# Substitutions in an antibody against a Cohnella tautomerase family protein

The target is a tautomerase family protein from Cohnella, or possibly one domain of it.

Target sequence: MVLVKIYGIRDKLGAIRLTLSDMVHMSLVDAFGIPEEDKFQRFFWLERDDFVYPAGHSEHYTIIEILIFEGRSDRAKKELINLIYERTAACGLTANDLEIVLIESPRVNWGINGLPADELKLPYRVDI

The site spans two helical segments and their neighbouring loops, mixing hydrophobic and charged side chains. The binder is an antibody Fv.

Starting design: VH: QVQLVQSGAEVKKPGSSVKVSCKASGGTLSNFAIHWVRQAPGQGLEWMGGIYAFFDKTDYNQRFKGRVTITADESTSTAYMELSSLRSEDTAVYYCARSDFGEAGVFYFEYWGQGTLVTVSS VL: DIVMTQTPLSLSVTPGQPASISCRSSQSVRYSRRYDALHWYLQKPGQSPQLLIYFASRRASGVPDRFSGSGSGTDFTLKISRVEAEDVGVYYCMQSRKPPYTFGQGTKLEIK

Folding the sequences together gives this model.
């Protein structure tokens, strides 16, 4: 399970929600090998006054937080970040307007299907 | 329904400019890009450039950078391609094409305008 | 620039027979392990181009299943399992991996 949160200004980013959803998810599939159907995303569309960020960014400023199990290699995590930047740049969301944070948590900290996740069998490998 | 309707054929003299319009229906420019592709008589297809109005981003084929200007008006859902300093070699059919911000952000041209013949003759 | 080379440049086919068109790129057009940024268009006589295949192998809406695409990286093939009279025109491959986006020279398909 990979949980994605995407934050942006409603009036500036809402129109490309489906595109952002697809680009982030397929980057996860490509870098982490997760199943294509395992799409867990939440879009936090903020009003302008509720989204505070330093000068030097445009109103397209976007934060992506990706909550993942611990255990993936540094190479896989860097590949994910690089893929997301590459793909979003192709549609015009520049690197200056995009922050990406990977948040790792041990499997024991996750409740999935009624159990702590360290007690579950996963349909894919995490240690890649 | 998605349609791209282009302005009509034009006859131009060498050294002048032409501006071709492309009106998109069936959506707003906020979810897709408009690209321009030309085809000289009996020749293949050549990409000229594109515009992503949502991000105010334009890309140009370097072969045309100094002579081509691509703009968009989101309020009328219309893209424009202006080619300046026309030469006889610029005689071609000019197509606009739509690419949605689709899966993976890779562009492919699903919808095409009817084409605009621009004839450059002295 | 990525150069796209099509073979053959001209093809004459008896109706009901198969046809095959090759497209090679000078550099890999692989976008991801799942996507090759390689697309096929048909331009029928007197018409605008129309999308046939995107991402090397996916048929566009309304395209008959006798059309199929295959290949990866630098080598791609468009196949028509049974050619019909309405398939006449010029077939182009296109890469969209890197600007400038480039087309093959085209393959003219004619009916014998």
């Amino acid at each position: 399970m990979v949980l994605v949160k995407i934050y942006g200004i409603r009036d500036k980013l809402g129109a490309i929600r489906l595109t952002l959803s697809d680009m982030v998810h397929m980057s996860l599939v490509d870098a982490f090998g997760i199943p294509e159907e395992d799409k867990f995303q939440r879009f936090f569309w903020l009003e302008r006054d509720d989204f505070v960020y330093p000068a030097g960014h445009s109103e397209h400023y976007t934060i992506i937080e990706i909550l993942i199990f611990e255990g993936r290699s540094d190479r896989a995590k860097k590949e994910l970040i690089n893929l997301i930047y590459e793909r979003t740049a192709a549609c015009g969301l520049t690197a200056n307007d995009l922050e990406i944070v990977l948040i790792e948590s041990p499997r024991v900290n996750w409740g999935i299907n009624g159990l702590p996740a360290d007690e579950l069998k996963l349909p894919y490998r995490v240690d890649i | 329904q998605v349609q791209l309707v282009q302005s009509g054929a034009e006859v131009k003299k060498p050294g002048s400019s032409v501006k071709v319009s492309c009106k998109a229906s069936g959506g707003t420019l906020s979810n897709f890009a408009i690209h321009w592709v030309r085809q000289a008589p009996g020749q293949g297809l050549e990409w000229m450039g594109g515009i992503y109005a949502f991000f105010d981003k334009t890309d140009y084929n370097q072969r045309f950078k100094g002579r081509v200007t691509i703009t968009a008006d989101e309020s009328t859902s219309t893209a424009y391609m202006e080619l300046s300093s026309l030469r006889s070699e610029d005689t071609a059919v000019y197509y606009c094409a739509r690419s949605d911000f689709g899966e993976a952000g890779v562009f492919y041209f699903e919808y095409w305008g009817q084409g605009t013949l621009v004839t450059v003759s002295s | 620039d990525i150069v796209m080379t099509q073979t053959p440049l001209s093809l004459s086919v008896t109706p009901g027979q198969p046809a095959s068109i090759s497209c090679r790129s000078s550099q890999s057009v692989r976008y991801s392990r799942r996507y090759d940024a390689l697309h096929w268009y048909l331009q029928k006589p007197g018409q605008s181009p129309q999308l046939l295949i995107y991402f090397a192998s996916r048929r566009a809406s309304g395209v008959p299943d006798r059309f199929s695409g295959s290949g990866s990286g630098t080598d791609f093939t468009l196949k028509i399992s049974r050619v019909e009279a309405e398939d006449v025109g010029v077939y182009y491959c296109m890469q969209s991996r890197k600007p400038p986006y480039t087309f093959g020279q085209g393959t003219k398909l004619e009916i014998k």

Numbering is sequential along each chain. Binder residues are labelled heavy or light, and unlabelled residues belong to the target. All structures and binding outcomes here are computed, not measured.

Initially, heavy F54, F55 and F101 cover a patch around I16 and C91. Light Y31 rests against R87 and light Y35 against M26, while light R34 and R97 form salt bridges with E36 and E86, respectively. Each variant is built from, and compared with, the best design so far, called the incumbent.

## Light Y to F at position 31, Y to L at position 35

Computed binding goes down, and the starting design stays. These CDR-L1 substitutions remove a hydroxyl beside R87 and an aromatic ring beside M26. No reliable pose emerges to show which matters.

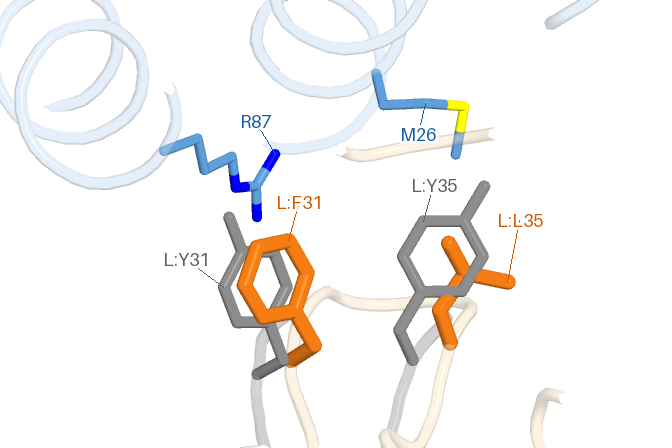
Light F31 and L35 near target R87 and M26, with old side chains gray, new ones orange and target residues blue. The close-ups each come from a single predicted structure, whose polar contacts are dashed; the text counts only contacts that most of the models share.

## Heavy S to N at position 30, light Y to R at position 35

Computed binding goes up, making this variant the incumbent. Light 35 exchanges packing against M26 for a salt bridge with D30, and heavy 30, in CDR-H1, now reaches A15. The pose shifts, and heavy N31 gains hydrogen bonds to A15 and T19. Arginine plausibly suits this acidic helix, though either substitution could be responsible.

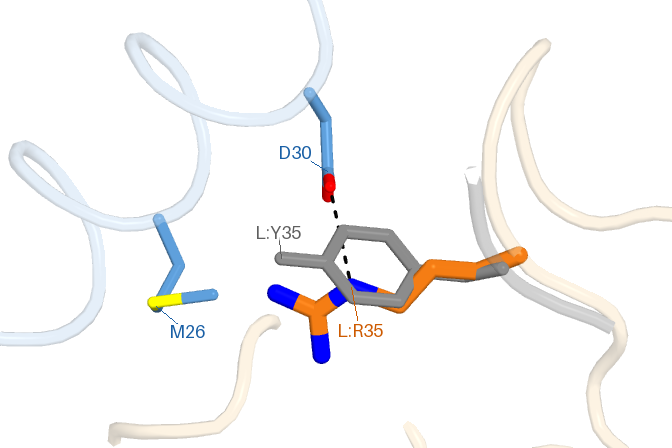
Light Y to R at position 35 near target M26 and D30, with the old binder laid onto the new pose.

## Heavy F to E at position 101, A to E at position 104

Computed binding drops sharply. In the incumbent's CDR-H3, heavy F101 lies against M23, A90 and C91, and the heavy A104 backbone hydrogen-bonds to R87. Burying a carboxylate in that nonpolar patch is probably costly, but the variant cannot be placed with confidence.

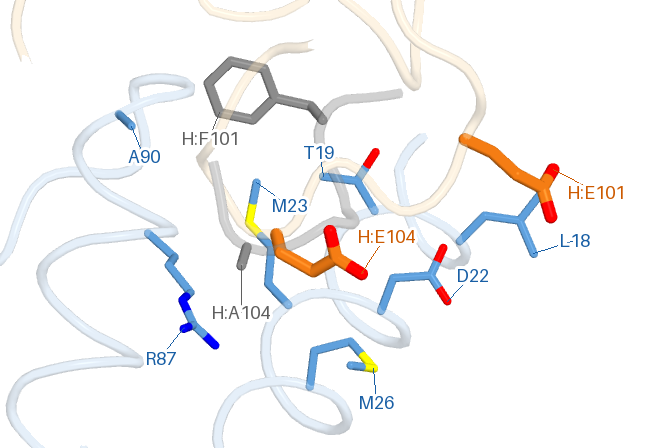
The substituted heavy E101 and E104, with target residues including M23, R87 and A90.

## Heavy Y to I at position 52, light R to Y at position 35

This pair lowers computed binding. Heavy 52, in CDR-H2, still touches C91 but loses its hydrogen bond to T19. The restored light tyrosine gives up the D30 salt bridge and only grazes the target. Both polar losses may contribute.

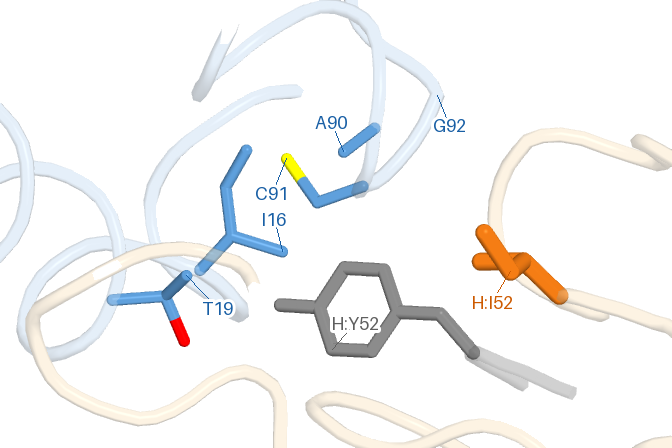
Heavy Y to I at position 52 near target T19 and C91.

## Heavy F to W at position 101, light R to Y at position 34

Computed binding rises, and both substitutions carry forward. Tryptophan keeps the contacts with M23, A90 and C91 and adds T19, suggesting that the larger ring covers this patch more fully. Light Y34 still lies against D30 and G33, without arginine's hydrogen bond to the D30 backbone, while light S32 gains a bond to D30. Neither substitution is tested alone.

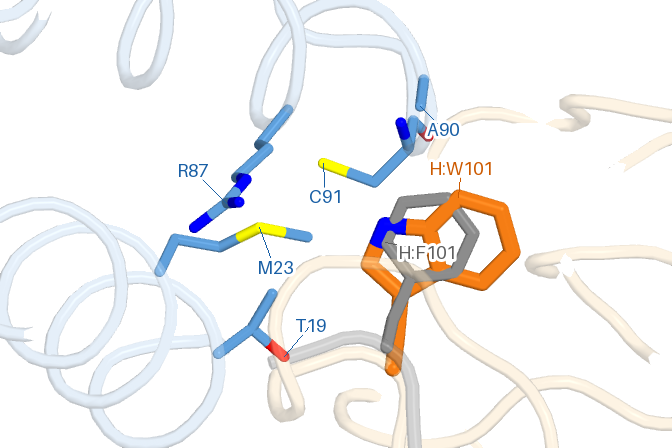
Heavy F to W at position 101 near target T19, M23, A90 and C91.

## Heavy A to I at position 33, Y to L at position 108

Computed binding goes up, giving a new incumbent. Neither position, in CDR-H1 and CDR-H3 respectively, steadily touches the target before or after, so the effect is presumably indirect, perhaps through loop shape.

The pose shifts: heavy F54 gains contacts with K12, A15 and H60, while heavy N30 and N31 lose contacts around A15 and I16. In this design, light R35 pairs with D22.

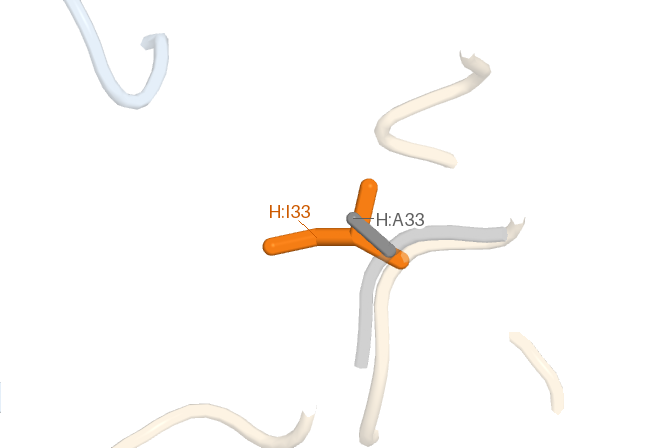
Heavy A to I at position 33, with the old binder laid onto the new pose and no target residue close enough to draw.

## Heavy Y to I at position 52, light R to K at position 58

Computed binding falls steeply. Isoleucine retains the C91 contact, and light 58, in CDR-L2, has no steady contact in either form, so the substituted sites explain little. Losses in CDR-H3, including the salt bridge from heavy E103 to K39, may matter more.

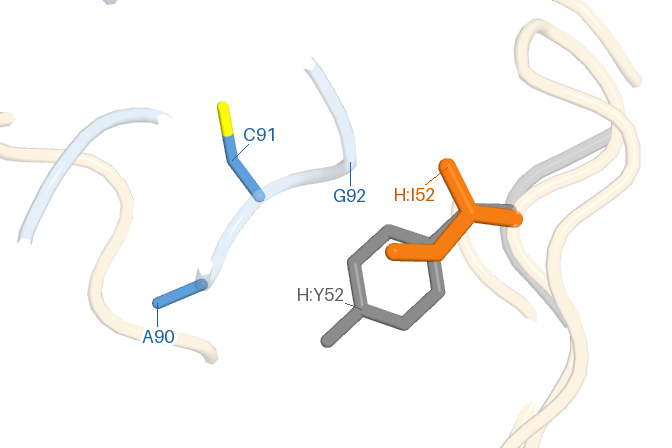
Heavy Y to I at position 52 near target A90, C91 and G92.

## Heavy F to L at position 54, V to P at position 106

Computed binding is essentially unchanged, so the incumbent stays. Leucine keeps its backbone hydrogen bond to H60 but loses the ring's packing against K12, L13, A15, I16 and H60. Heavy 106 moves from T19 to C91. Either that ring packing is dispensable or proline compensates.

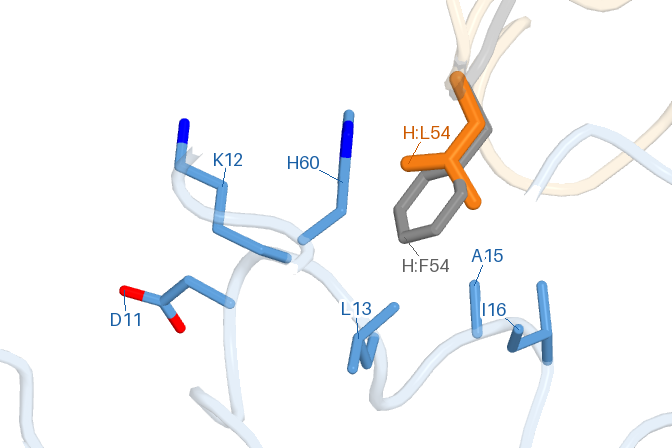
Heavy F to L at position 54 near target K12, I16 and H60.

## Heavy L to F at position 29, F to L at position 54

Here computed binding goes far down. Heavy L54 sheds the same packing as before, and heavy 29 has no steady target contact as either residue. The bulkier phenylalanine may disturb CDR-H1, or heavy L54 may be costly without the accompanying proline.

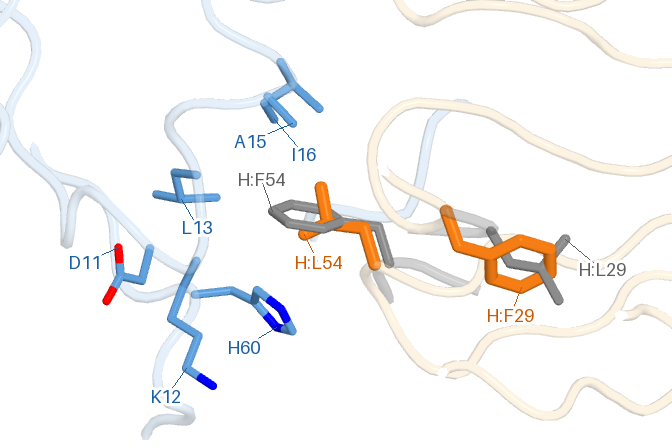
The substituted heavy F29 and L54, with target residues including K12, I16 and H60.

## Heavy F to L at position 55, G to T at position 102

Computed binding declines. Leucine still reaches I16, H60 and G92 but no longer C91 or L93, while threonine preserves the backbone hydrogen bond to T19. Reduced hydrophobic coverage is a plausible cause, although losing glycine's flexibility could also count.

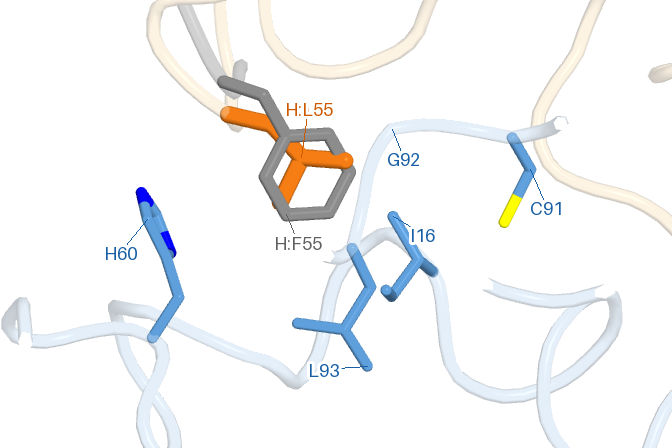
Heavy F to L at position 55 near target I16, C91 and L93.

## Heavy F to Y at position 54, E to R at position 103

The result is a large drop in computed binding. In a shifted pose, tyrosine hydrogen-bonds to H60 but leaves K12 and L13. Arginine removes a like-charge pairing with D22, yet forfeits the K39 salt bridge and scarcely reaches D22 or M26. Any relief from repulsion appears to be outweighed.

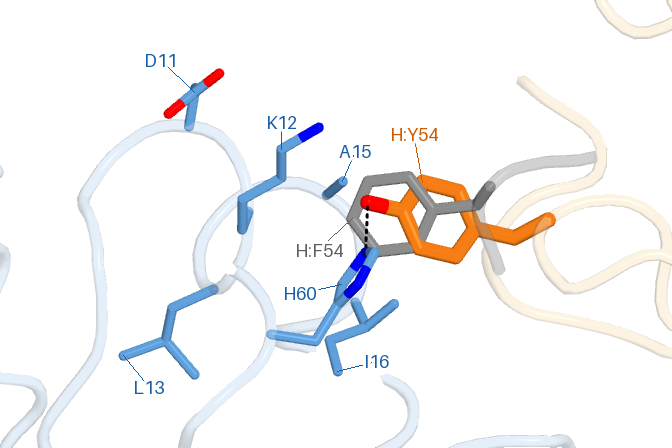
Heavy F to Y at position 54 near target K12, L13 and H60.

## Light R to N at position 33, Y to L at position 34

Computed binding goes down markedly. Asparagine keeps the packing and its own backbone's bond with D30, but lacks arginine's hydrogen bond to the D30 backbone. Leucine retains E36 and trades V29 for M26. These modest changes do not fully explain so large a loss.

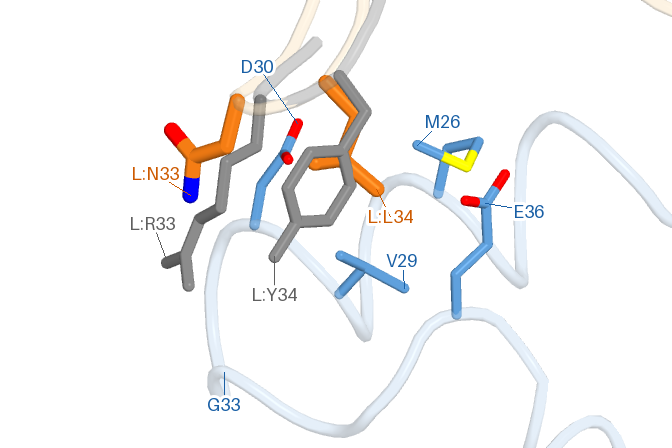
The substituted light N33 and L34 near target M26, V29, D30 and E36.

## Heavy Y to I at position 52, light Y to R at position 34

This variant falls far below the incumbent in computed binding. It replaces one ring lying against C91 and another against V29 and E36. With no dependable pose, the new contacts are unknown.

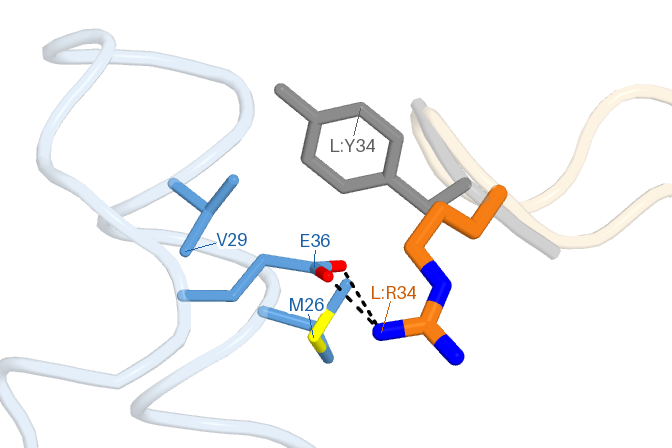
Light Y to R at position 34 with target M26, V29 and E36.

## Heavy E to R at position 103, light R to E at position 33

The two charge reversals send computed binding down. Heavy R103 loses the K39 salt bridge, and light E33 loses hold of D30, plausibly because the carboxylates repel. The pose also shifts, taking heavy F54 off K12, L13 and A15.

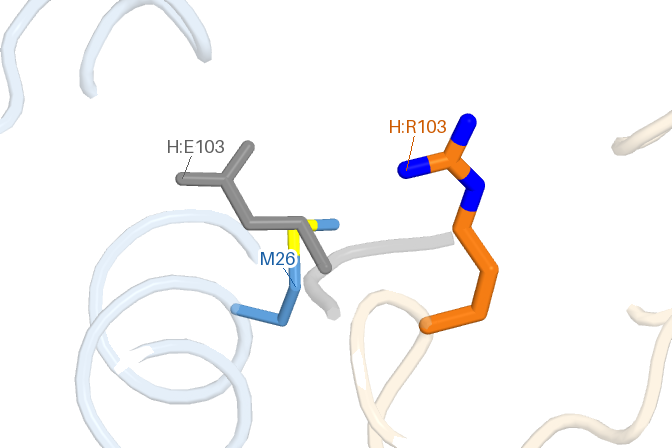
Heavy E to R at position 103 near target M26, with the old binder laid onto the new pose.

## Light Y to R at position 34, R to Y at position 35

Computed binding drops a long way. Light R34 gains a salt bridge with E36 but leaves V29, while light Y35 keeps M26 but loses the D22 salt bridge. Net charge is unchanged, which suggests that the placement of charge and ring matters.

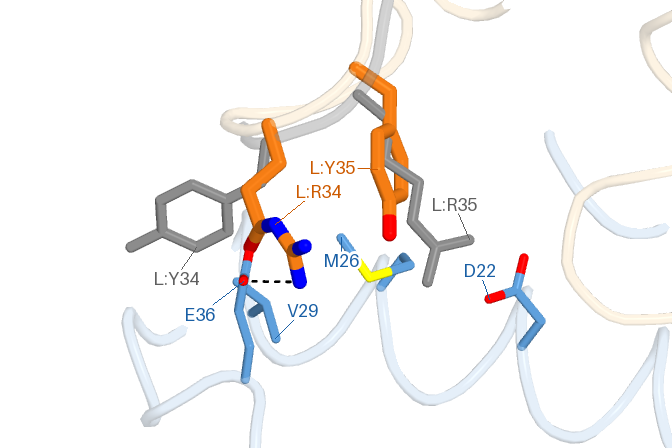
The substituted light R34 and Y35 near target D22, M26, V29 and E36.

## Heavy W to V at position 101, G to T at position 102

Computed binding is much lower. The incumbent's tryptophan spans A15, I16, T19 and C91, and its glycine backbone bonds to T19. Valine is probably too small for that surface, and threonine may constrain the loop, but no trustworthy pose supports either reading.

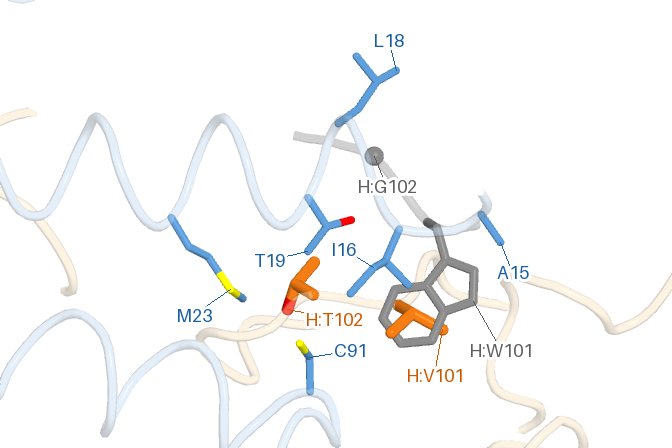
The substituted heavy V101 and T102, laid onto the incumbent's pose near target I16, T19 and C91.

## Heavy Y to W at position 52, light R to F at position 35

Computed binding goes down sharply. Phenylalanine keeps M26 but cannot form the D22 salt bridge. Tryptophan only brushes C91, and nearby heavy F55 and K57 lose contacts, possibly through crowding in CDR-H2.

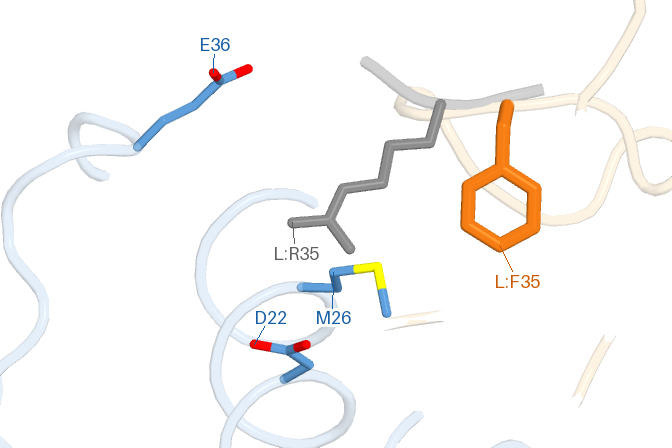
Light R to F at position 35 near target D22, M26 and E36.

## The final design and what the target wants

The best design carries heavy N30, I33, W101 and L108 with light Y34 and R35. Its computed binding is far above that of the start, and its predicted interface is moderately confident.

Final design: VH: QVQLVQSGAEVKKPGSSVKVSCKASGGTLNNFIIHWVRQAPGQGLEWMGGIYAFFDKTDYNQRFKGRVTITADESTSTAYMELSSLRSEDTAVYYCARSDWGEAGVFLFEYWGQGTLVTVSS VL: DIVMTQTPLSLSVTPGQPASISCRSSQSVRYSRYRDALHWYLQKPGQSPQLLIYFASRRASGVPDRFSGSGSGTDFTLKISRVEAEDVGVYYCMQSRKPPYTFGQGTKLEIK

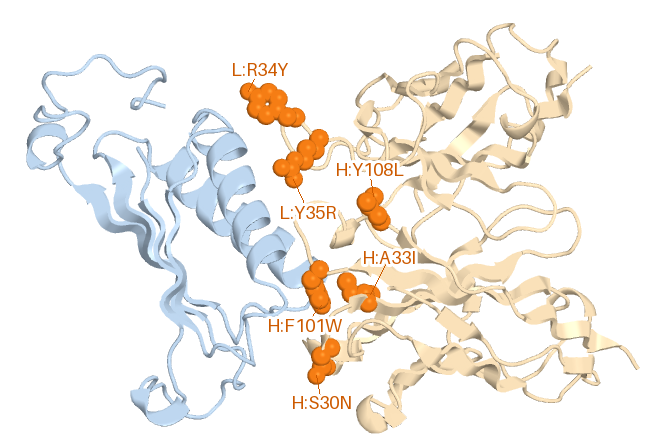
The final complex, with the target pale blue, the binder pale orange and side chains that differ from the start as orange spheres.

The predictions favor aromatic coverage of the patch around I16 and C91, supplied by heavy W101, F55, Y52 and F54, although leucine at heavy 54 is tolerated alongside proline at heavy 106. Along the acidic helix, they favor light R33 at D30 and light R35 at D22, with light Y34 against V29 and E36. Salt bridges from heavy E103 to K39 and from light R97, which is never varied, to E86 complete the pattern.

They disfavor small or acidic residues at heavy 101, isoleucine or tryptophan at heavy 52, charge reversals at heavy 103 or light 33, and uncharged residues at light 35. Because all substitutions come in pairs, each single-position preference remains an inference.